Designing an antibody Fv against an archaeal DUF2203 protein

The target is a DUF2203 domain-containing protein from Archaea. The site addressed here is a mostly helical surface flanked by loops, where charged and polar side chains lie among hydrophobic patches.

Target sequence: MKKRYFTLEEAENLLPEISIKLNKLIRISKAIQLFNKVEIDYEDEFEFITQEINSRKSSHKLYYEFYALLEEVLNYGAIVKDLNFGLVDFYSKHNNKEIFLCWQLGENKIKYWHESDSGYDERKPIELLNKA

The binder is an antibody Fv, the paired variable domains of a heavy chain and a light chain.

Starting design: VH: EVQLQESGPSLVKPSQTLSLTCSVTGDSKDDDDWSWIRKFPGNKLEYMGYILFEDVTFYHPSLKSRISITRDTSKNQYYLQLNSVTTEDTATYYCASEESLVWGAGTTVTVSS VL: DIVLTQSPATLSVTPGDSVSLSCRASQSIMSLLHWYQQKSHESPRLLIKYASMRASGIPSRFSGSGSGTDFTLSINSVETEDFGMYFCQQVNGLFFTFGGGTKLEIK

Structure prediction before any mutation:
């Protein structure tokens, strides 16, 4: 995978596609959690073994597809910082320094950014990038 | 773009199994997740369930004992089976893509003696 | 289960009016909400995805806003083709649900 730097407009143009993929990632993640939480009580050993095998097969399918989809999102240049909050960063540059454009699922524009050594809590309004 | 068309019987007797087919045409290469939704008389919509890649399925809890969603990827078709129907299952049935958010035209099914 | 409450149930307007339709969730769904339009004898048509993103081909007079539990679909200057049913759908988690709908009708 190759690191890319995005302008604000380039990153914003990707948001519709990233939103679809990110929602699917969240959905798969919750499905995995559901399969991992259920412990089933069975009346005979054959039925127990059969259901356990099926449950493990389903869980492995979900894990494979989760990471395949996460790779697709990364190939768009989007870094998933917190899946449960739908938080995504894009690499960008400002005054020849590396920054992150910070976006959250559901926002139709990127409103915040932060420096490469900080995070969500230290994000700044996008308007500050317009100042020389 | 993806196009969906439902087909199946318009009339089913109580206690029988309702079987519907969703046929997918057009550019569906990026669409893997398919759902069934129904609209009751009175305009109430119910999400029945969906099938993910590799035949992983999720069903509305109230239908879980009666519903089955399956696929045949070689025919580009998806199937709904609803067992032991009653008159309360009378509705218009739709299939939809969860990626493209495109719905089929719908097929009306009446459950009546 | 996440319950979506749409209000009002019916909204009577004259073409040219601007209107707002409400959808309220029983718990936070972030922005994982879609808006659909359904005219008589047609399939539902996607208007807004993820609370505020207009779907391809949807006129700019349609807009969505909100997050968490309170969501609004706005139609600026209603046209005669806009009359019909409007549904919200939440897609937070594994089990999706719809609102009861709002009927937009000519006064």
């Amino acid at each position: 995978m190759k690191k890319r730097y995005f302008t604000l407009e380039e990153a914003e143009n990707l948001l519709p596609e990233i939103s679809i993929k990110l929602n699917k990632l969240i959905r798969i993640s919750k499905a995995i959690q559901l399969f991992n939480k259920v412990e089933i009580d069975y009346e005979d050993e054959f039925e127990f073994i059969t259901q356990e095998i099926n449950s493990r097969k389903s869980s492995h399918k979900l894990y494979y597809e989760f990471y395949a989809l996460l790779e697709e999102v990364l190939n768009y240049g989007a870094i998933v910082k917190d899946l449960n909050f739908g938080l995504v960063d894009f690499y960008s540059k400002h005054n020849n320094k590396e920054i992150f454009l910070c976006w959250q699922l559901g926002e139709n524009k990127i409103k915040y950014w932060h420096e490469s050594d900080s995070g969500y809590d230290e994000r700044k309004p996008i308007e500050l990038l317009n100042k020389a | 773009e993806v196009q969906l068309q439902e087909s199946g019987p318009s009339l089913v007797k109580p206690s029988q199994t309702l079987s519907l087919t969703c046929s997918v045409t057009g550019d569906s290469k990026d669409d893997d997740d398919w759902s069934w939704i129904r609209k009751f008389p009175g305009n109430k919509l119910e999400y029945m369930g969906y099938i993910l890649f590799e035949d992983v399925t999720f069903y509305h809890p109230s239908l879980k004992s009666r519903i089955s969603i399956t696929r045949d990827t070689s025919k580009n078709q998806y199937y709904l089976q609803l067992n032991s129907v009653t008159t309360e299952d009378t509705a218009t049935y739709y299939c939809a893509s969860e990626e493209s958010l495109v719905w089929g035209a719908g097929t009306t099914v009446t459950v009546s003696s | 289960d996440i319950v979506l409450t749409q209000s009002p149930a019916t909204l009577s307007v004259t073409p040219g009016d601007s209107v707002s339709l409400s959808c309220r969730a029983s718990q936070s769904i972030m922005s994982l909400l879609h808006w659909y339009q359904q005219k008589s004898h047609e399939s539902p048509r996607l208007l807004i995805k993820y609370a505020s993103m207009r779907a391809s081909g949807i006129p700019s007079r349609f807009s969505g806003s909100g997050s968490g539990t309170d969501f609004t679909l706005s139609i600026n200057s209603v046209e005669t083709e806009d009359f019909g049913m409007y549904f919200c759908q939440q897609v937070n988690g594994l089990f999706f649900t719809f609102g009861g709908g709002t009927k937009l009708e000519i006064k």

Every structure and every effect on binding described here is computed, not measured. Residues are numbered sequentially along each chain, without an antibody numbering scheme.

In the starting model, heavy-chain D33 forms salt bridges with target K24 and R27, and heavy-chain E99 also pairs with target K24. The heavy chain's second binding loop, CDR-H2, rests against target A31, K61, L62 and E65. The light chain covers the helix running from target S19 to L34 and reaches the loops around target F85 and L105. Each candidate below is made from the current lead, the best design up to that point, and is compared with it.

1. Light-chain L32I and V91T go in together, and the modelled interface improves greatly. In CDR-L1, isoleucine sits against target N23 and L105 just as leucine does. In CDR-L3, valine only grazes target N23, whereas threonine, similar in size but carrying a hydroxyl, hydrogen bonds to it through both side chain and backbone. Elsewhere, the heavy-chain D31 backbone bonds to target K24, heavy-chain D55 pairs with target K61, and light-chain M30 reaches target I26, while light-chain N92 loses a hydrogen bond to target K30. Satisfying the target's asparagine is a plausible source of the gain, though neither mutation is tested alone. This candidate becomes the current lead.

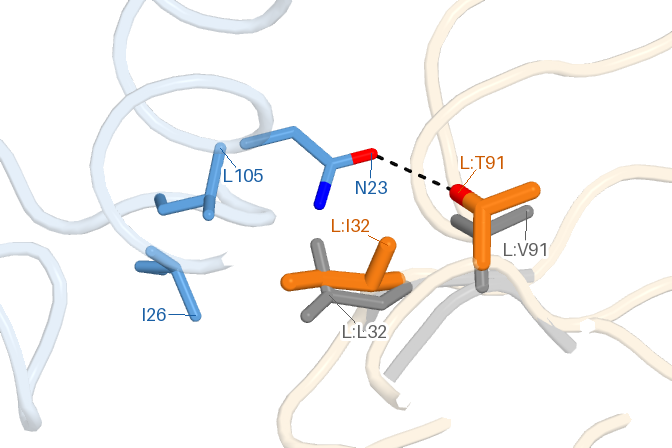
Light-chain L32I and V91T beside target N23, I26 and L105, with old side chains in gray, new ones in orange and target residues in blue. Dashes in these pictures mark polar contacts in a single prediction; the text goes by what most predictions agree on, which may be fewer bonds.

2. With heavy-chain Y50H and light-chain G93I, the Fv is predicted to bind far worse. In the current lead, both original residues lightly touch target R27, and the glycine also brushes target K30. The candidate cannot be placed reliably on the target, so there are no new contacts to interpret. A branched isoleucine may not fit where glycine lets CDR-L3 approach the helix, but replacing the CDR-H2 tyrosine could also be responsible. Neither mutation is kept.

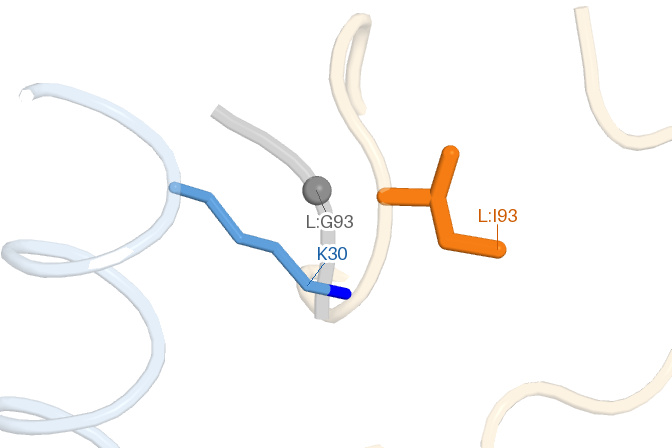
Light-chain G93I next to target K30.

3. Light-chain Y50A is tried alone, and predicted affinity decreases sharply. This CDR-L2 tyrosine lies across target S19, I20, N23 and L105, spanning the helix and a neighbouring loop. Alanine manages only a faint contact with target G106, and light-chain M30 also comes away from target F85. The likely lesson is that this patch needs a broad side chain to cover it, which a methyl group cannot supply. The tyrosine stays.

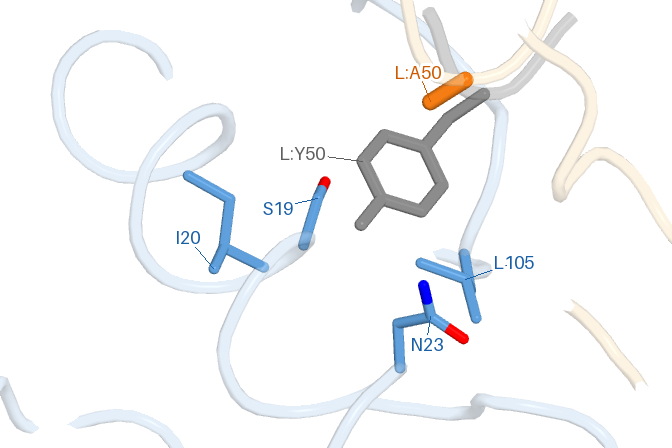
Light-chain Y50A with target S19, I20, N23 and L105.

4. Combining heavy-chain D33S with light-chain M30L, S31A and F95I leaves predicted binding about the same. Serine gives up the aspartate's salt bridges to target K24 and R27, but neighbouring heavy-chain D32 picks up the lysine, which may compensate. At light-chain position 30, leucine keeps methionine's contact with target N84 and loses those with I26 and F85. Light-chain position 31 remains at the fringe of the interface, and position 95 makes no lasting contact with either side chain. The current lead is unchanged.

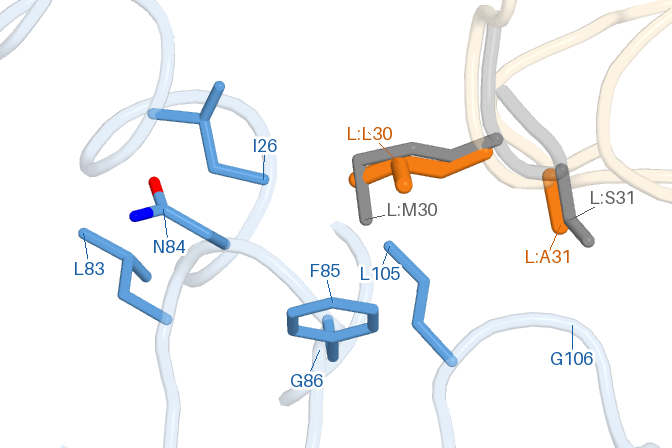
Light-chain M30L and S31A near target I26, N84, F85, L105 and G106.

5. Heavy-chain F58L makes no appreciable difference to predicted affinity. Phenylalanine at this CDR-H2 position leans on target A31, while leucine meets target F35, a helical turn away. Nearby, heavy-chain Y50 settles against target R27 and heavy-chain E54 engages target K61, but other contacts go, including the salt bridge from heavy-chain D55 to that lysine. The gains and losses appear to cancel, and the candidate is not adopted.

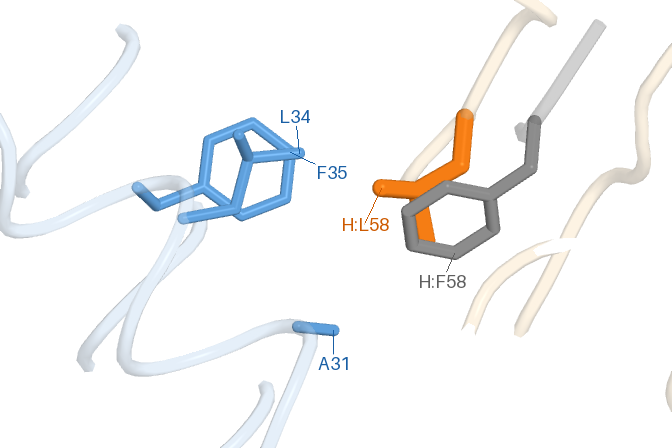
Heavy-chain F58L facing target A31, L34 and F35.

6. Heavy-chain F53I is paired with light-chain L94V, and the modelled interface holds level. Both side chains shrink and cover less of the target. Where phenylalanine touches target K61, L62 and E65, isoleucine retains only E65, and valine keeps target K30 and A31 but falls short of L34. New polar contacts, from heavy-chain D32 to target K24 and from light-chain N92 to target K30, may offset the lost packing. The current lead stands.

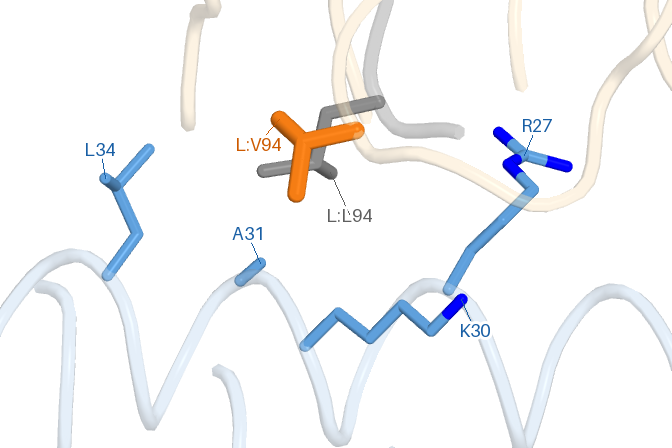
Light-chain L94V alongside target R27, K30, A31 and L34.

7. A candidate carrying heavy-chain F53H, D55L and F58Y plus light-chain Y50R is a far poorer predicted binder. In the current lead, these heavy-chain positions supply packing around target A31, L62 and E65 and a salt bridge to target K61, while the light-chain tyrosine covers the patch around target I20. No dependable bound arrangement emerges for the candidate. Arginine may be a poor substitute for that ring, especially near the target's lysines, but the effects of four simultaneous mutations cannot be separated. All are dropped.

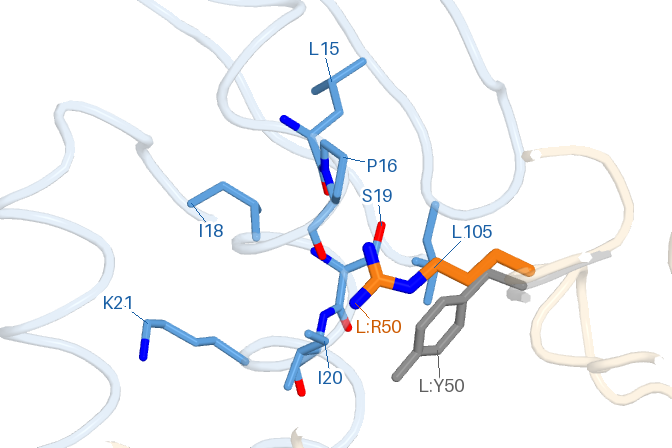
Light-chain Y50R, laid onto the earlier design's pose, among target L15, P16, S19, I20, K21 and L105.

8. Light-chain N92Y is predicted to improve binding. In the current lead, this CDR-L3 asparagine holds target K30 through a backbone hydrogen bond. Tyrosine also hydrogen bonds to that lysine, and it adds packing against both target I26 and K30. A lysine has a long hydrocarbon stem beneath its charged tip, so an aromatic ring with a polar end probably suits this spot better than a short amide. As the only mutation, it earns the credit, and the candidate becomes the current lead.

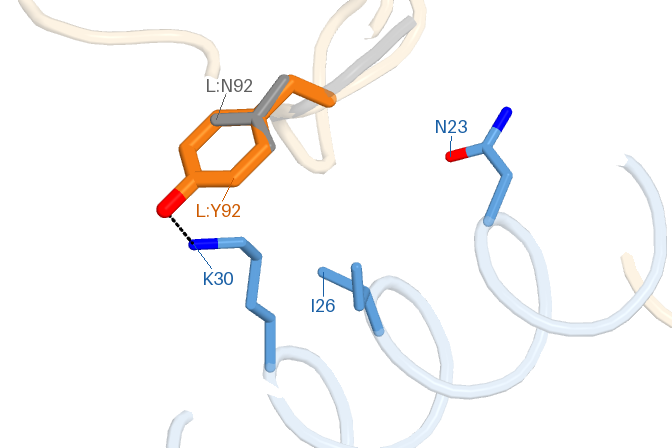
Light-chain N92Y with target N23, I26 and K30.

9. Heavy-chain D55Y comes with light-chain I32L, Y50D and L94Y, and the modelled interface deteriorates. Tyrosine at heavy-chain position 55 trades a salt bridge with target K61 for packing. Light-chain D50 hydrogen bonds to target S19 and N23 but no longer covers I20, and light-chain L32 shifts from target N23 to I26. Light-chain Y94 extends farther along the helix, to target Q33 and K37. Among other rearrangements, heavy-chain D33 loses target K24 and heavy-chain E99 leaves target I20. Losing the ring at light-chain position 50 is a reasonable suspect given candidate 3, though it is not isolated here. These mutations are discarded.

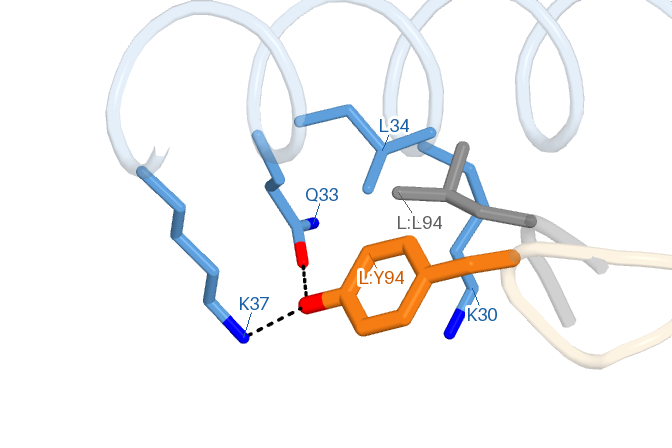
Light-chain L94Y by target K30, Q33, L34 and K37, with the old binder laid onto the new pose.

10. With heavy-chain F58L and light-chain S31A, L94V and F96A, predicted affinity increases. Heavy-chain L58 touches target F35 as well as A31. Light-chain V94 lets go of target A31 and L34, stays on K30 and bonds to R27 through its own backbone, while light-chain A31 remains peripheral. Light-chain A96 largely vacates the phenylalanine's place against target R27, and that arginine gains a hydrogen bond from heavy-chain framework Y47 and packing from heavy-chain Y50. Salt bridges from heavy-chain D33 to target R27 and from heavy-chain D55 to target K61 disappear. Smaller side chains may let the arginine settle between the two antibody chains, but no single mutation can be credited, and heavy-chain F58L alone was neutral in an earlier lead. All four are carried forward into the new current lead.

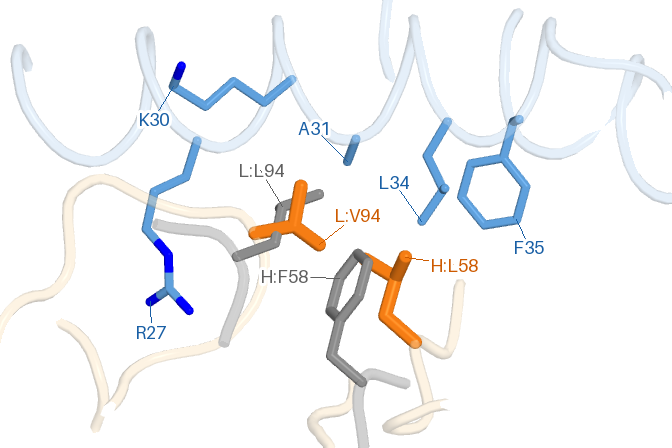
Light-chain L94V and heavy-chain F58L along target R27, K30, A31, L34 and F35.

11. Light-chain M53K is predicted to impair binding. The CDR-L2 methionine rests on target L15 and P16, a small nonpolar patch. Lysine is similarly long and flexible, yet it only skims target P16 and N108, presumably because its charged tip prefers water. A new hydrogen bond from light-chain S52 to target N108 does not make up the difference, and methionine is retained.

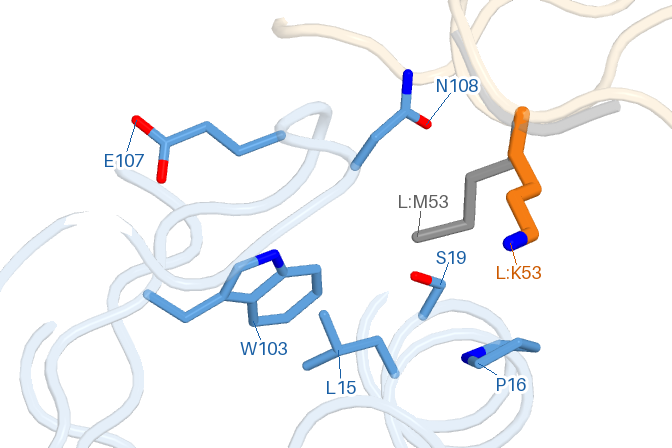
Light-chain M53K near target L15, P16, S19 and N108.

12. After heavy-chain F53S, the Fv is predicted to bind about as well as before. The ring's packing against target K61, Y64 and E65 gives way to a hydrogen bond from serine to E65, and the heavy-chain E54 backbone loses its bond to target K61. Together with the isoleucine in candidate 6, this suggests that the ring contributes less than its contacts imply. The current lead keeps its phenylalanine.

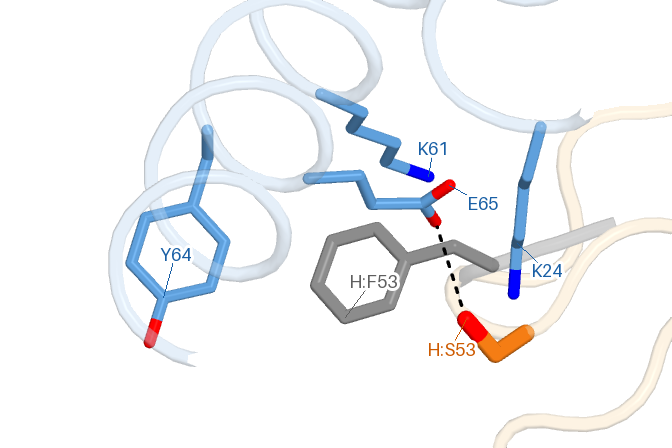
Heavy-chain F53S with target K24, K61, Y64 and E65.

13. Heavy-chain D31R, D33S and F53A, together with light-chain M30L, leave predicted affinity essentially unchanged. Heavy-chain D31 sits near the like-charged target E72, and arginine removes that pairing, forms a salt bridge with target E65 and preserves the backbone bond to target K24. In return, serine loses the salt bridge to target K24, alanine surrenders nearly all of the ring's contacts, and leucine holds target F85 but not I26 or N84. Better charge matching may be balancing those losses. None of the mutations is taken up.

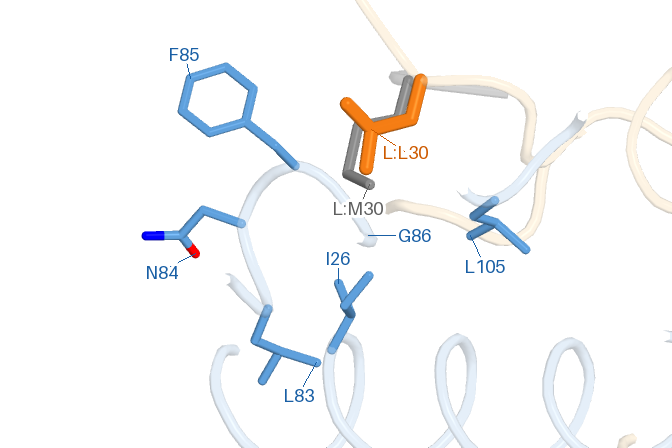
Light-chain M30L beside target I26, L83, N84, F85 and L105.

14. Light-chain F95E gives a comparable predicted binder. Phenylalanine and glutamate alike make only glancing contact with target R27, so the new acid gains no salt bridge. Elsewhere, heavy-chain D31 loses both its backbone bond to target K24 and its unfavorable closeness to target E72. This CDR-L3 side chain seems to matter little to the interface, and the current lead remains in place.

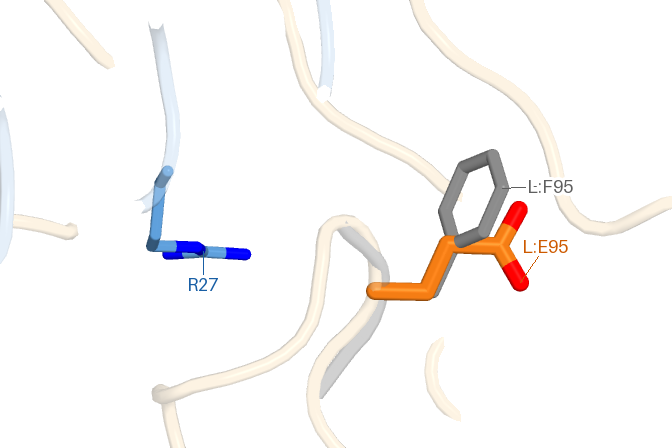
Light-chain F95E next to target R27.

The best design overall is candidate 10, which is predicted to bind far better than the starting Fv and has a confidently modelled interface. It carries heavy-chain F58L and light-chain S31A, L32I, V91T, N92Y, L94V and F96A.

Final design: VH: EVQLQESGPSLVKPSQTLSLTCSVTGDSKDDDDWSWIRKFPGNKLEYMGYILFEDVTLYHPSLKSRISITRDTSKNQYYLQLNSVTTEDTATYYCASEESLVWGAGTTVTVSS VL: DIVLTQSPATLSVTPGDSVSLSCRASQSIMAILHWYQQKSHESPRLLIKYASMRASGIPSRFSGSGSGTDFTLSINSVETEDFGMYFCQQTYGVFATFGGGTKLEIK

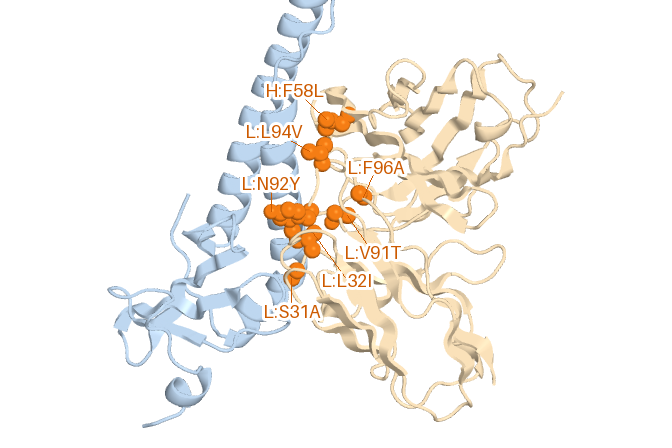
The whole final complex, with the target in pale blue, the binder in pale orange and the side chains that differ from the start as orange spheres.

The predictions favor a binder that closely follows the target helix from L15 to F35. On the light chain, that means a nonpolar side chain at position 53 for target L15 and P16, a tyrosine at 50 across target S19, I20 and N23, and another tyrosine at 92 against target I26 and K30. Single mutations support each of these choices. Evidence from combined mutations also favors a small hydrogen-bonding residue at light-chain position 91 for target N23, and compact residues at light-chain positions 93, 94 and 96 around target R27. In the final model, heavy-chain Y47, Y50 and E98 surround that arginine, heavy-chain D33 and E99 answer the charge of target K24, and heavy-chain V56 and L58 cover target F35.

Heavy-chain position 53 and light-chain position 95 appear tolerant of very different side chains. What the predictions discourage is removing the ring at light-chain position 50, putting lysine on the nonpolar patch at light-chain position 53, or adding bulk at light-chain G93 while replacing heavy-chain Y50.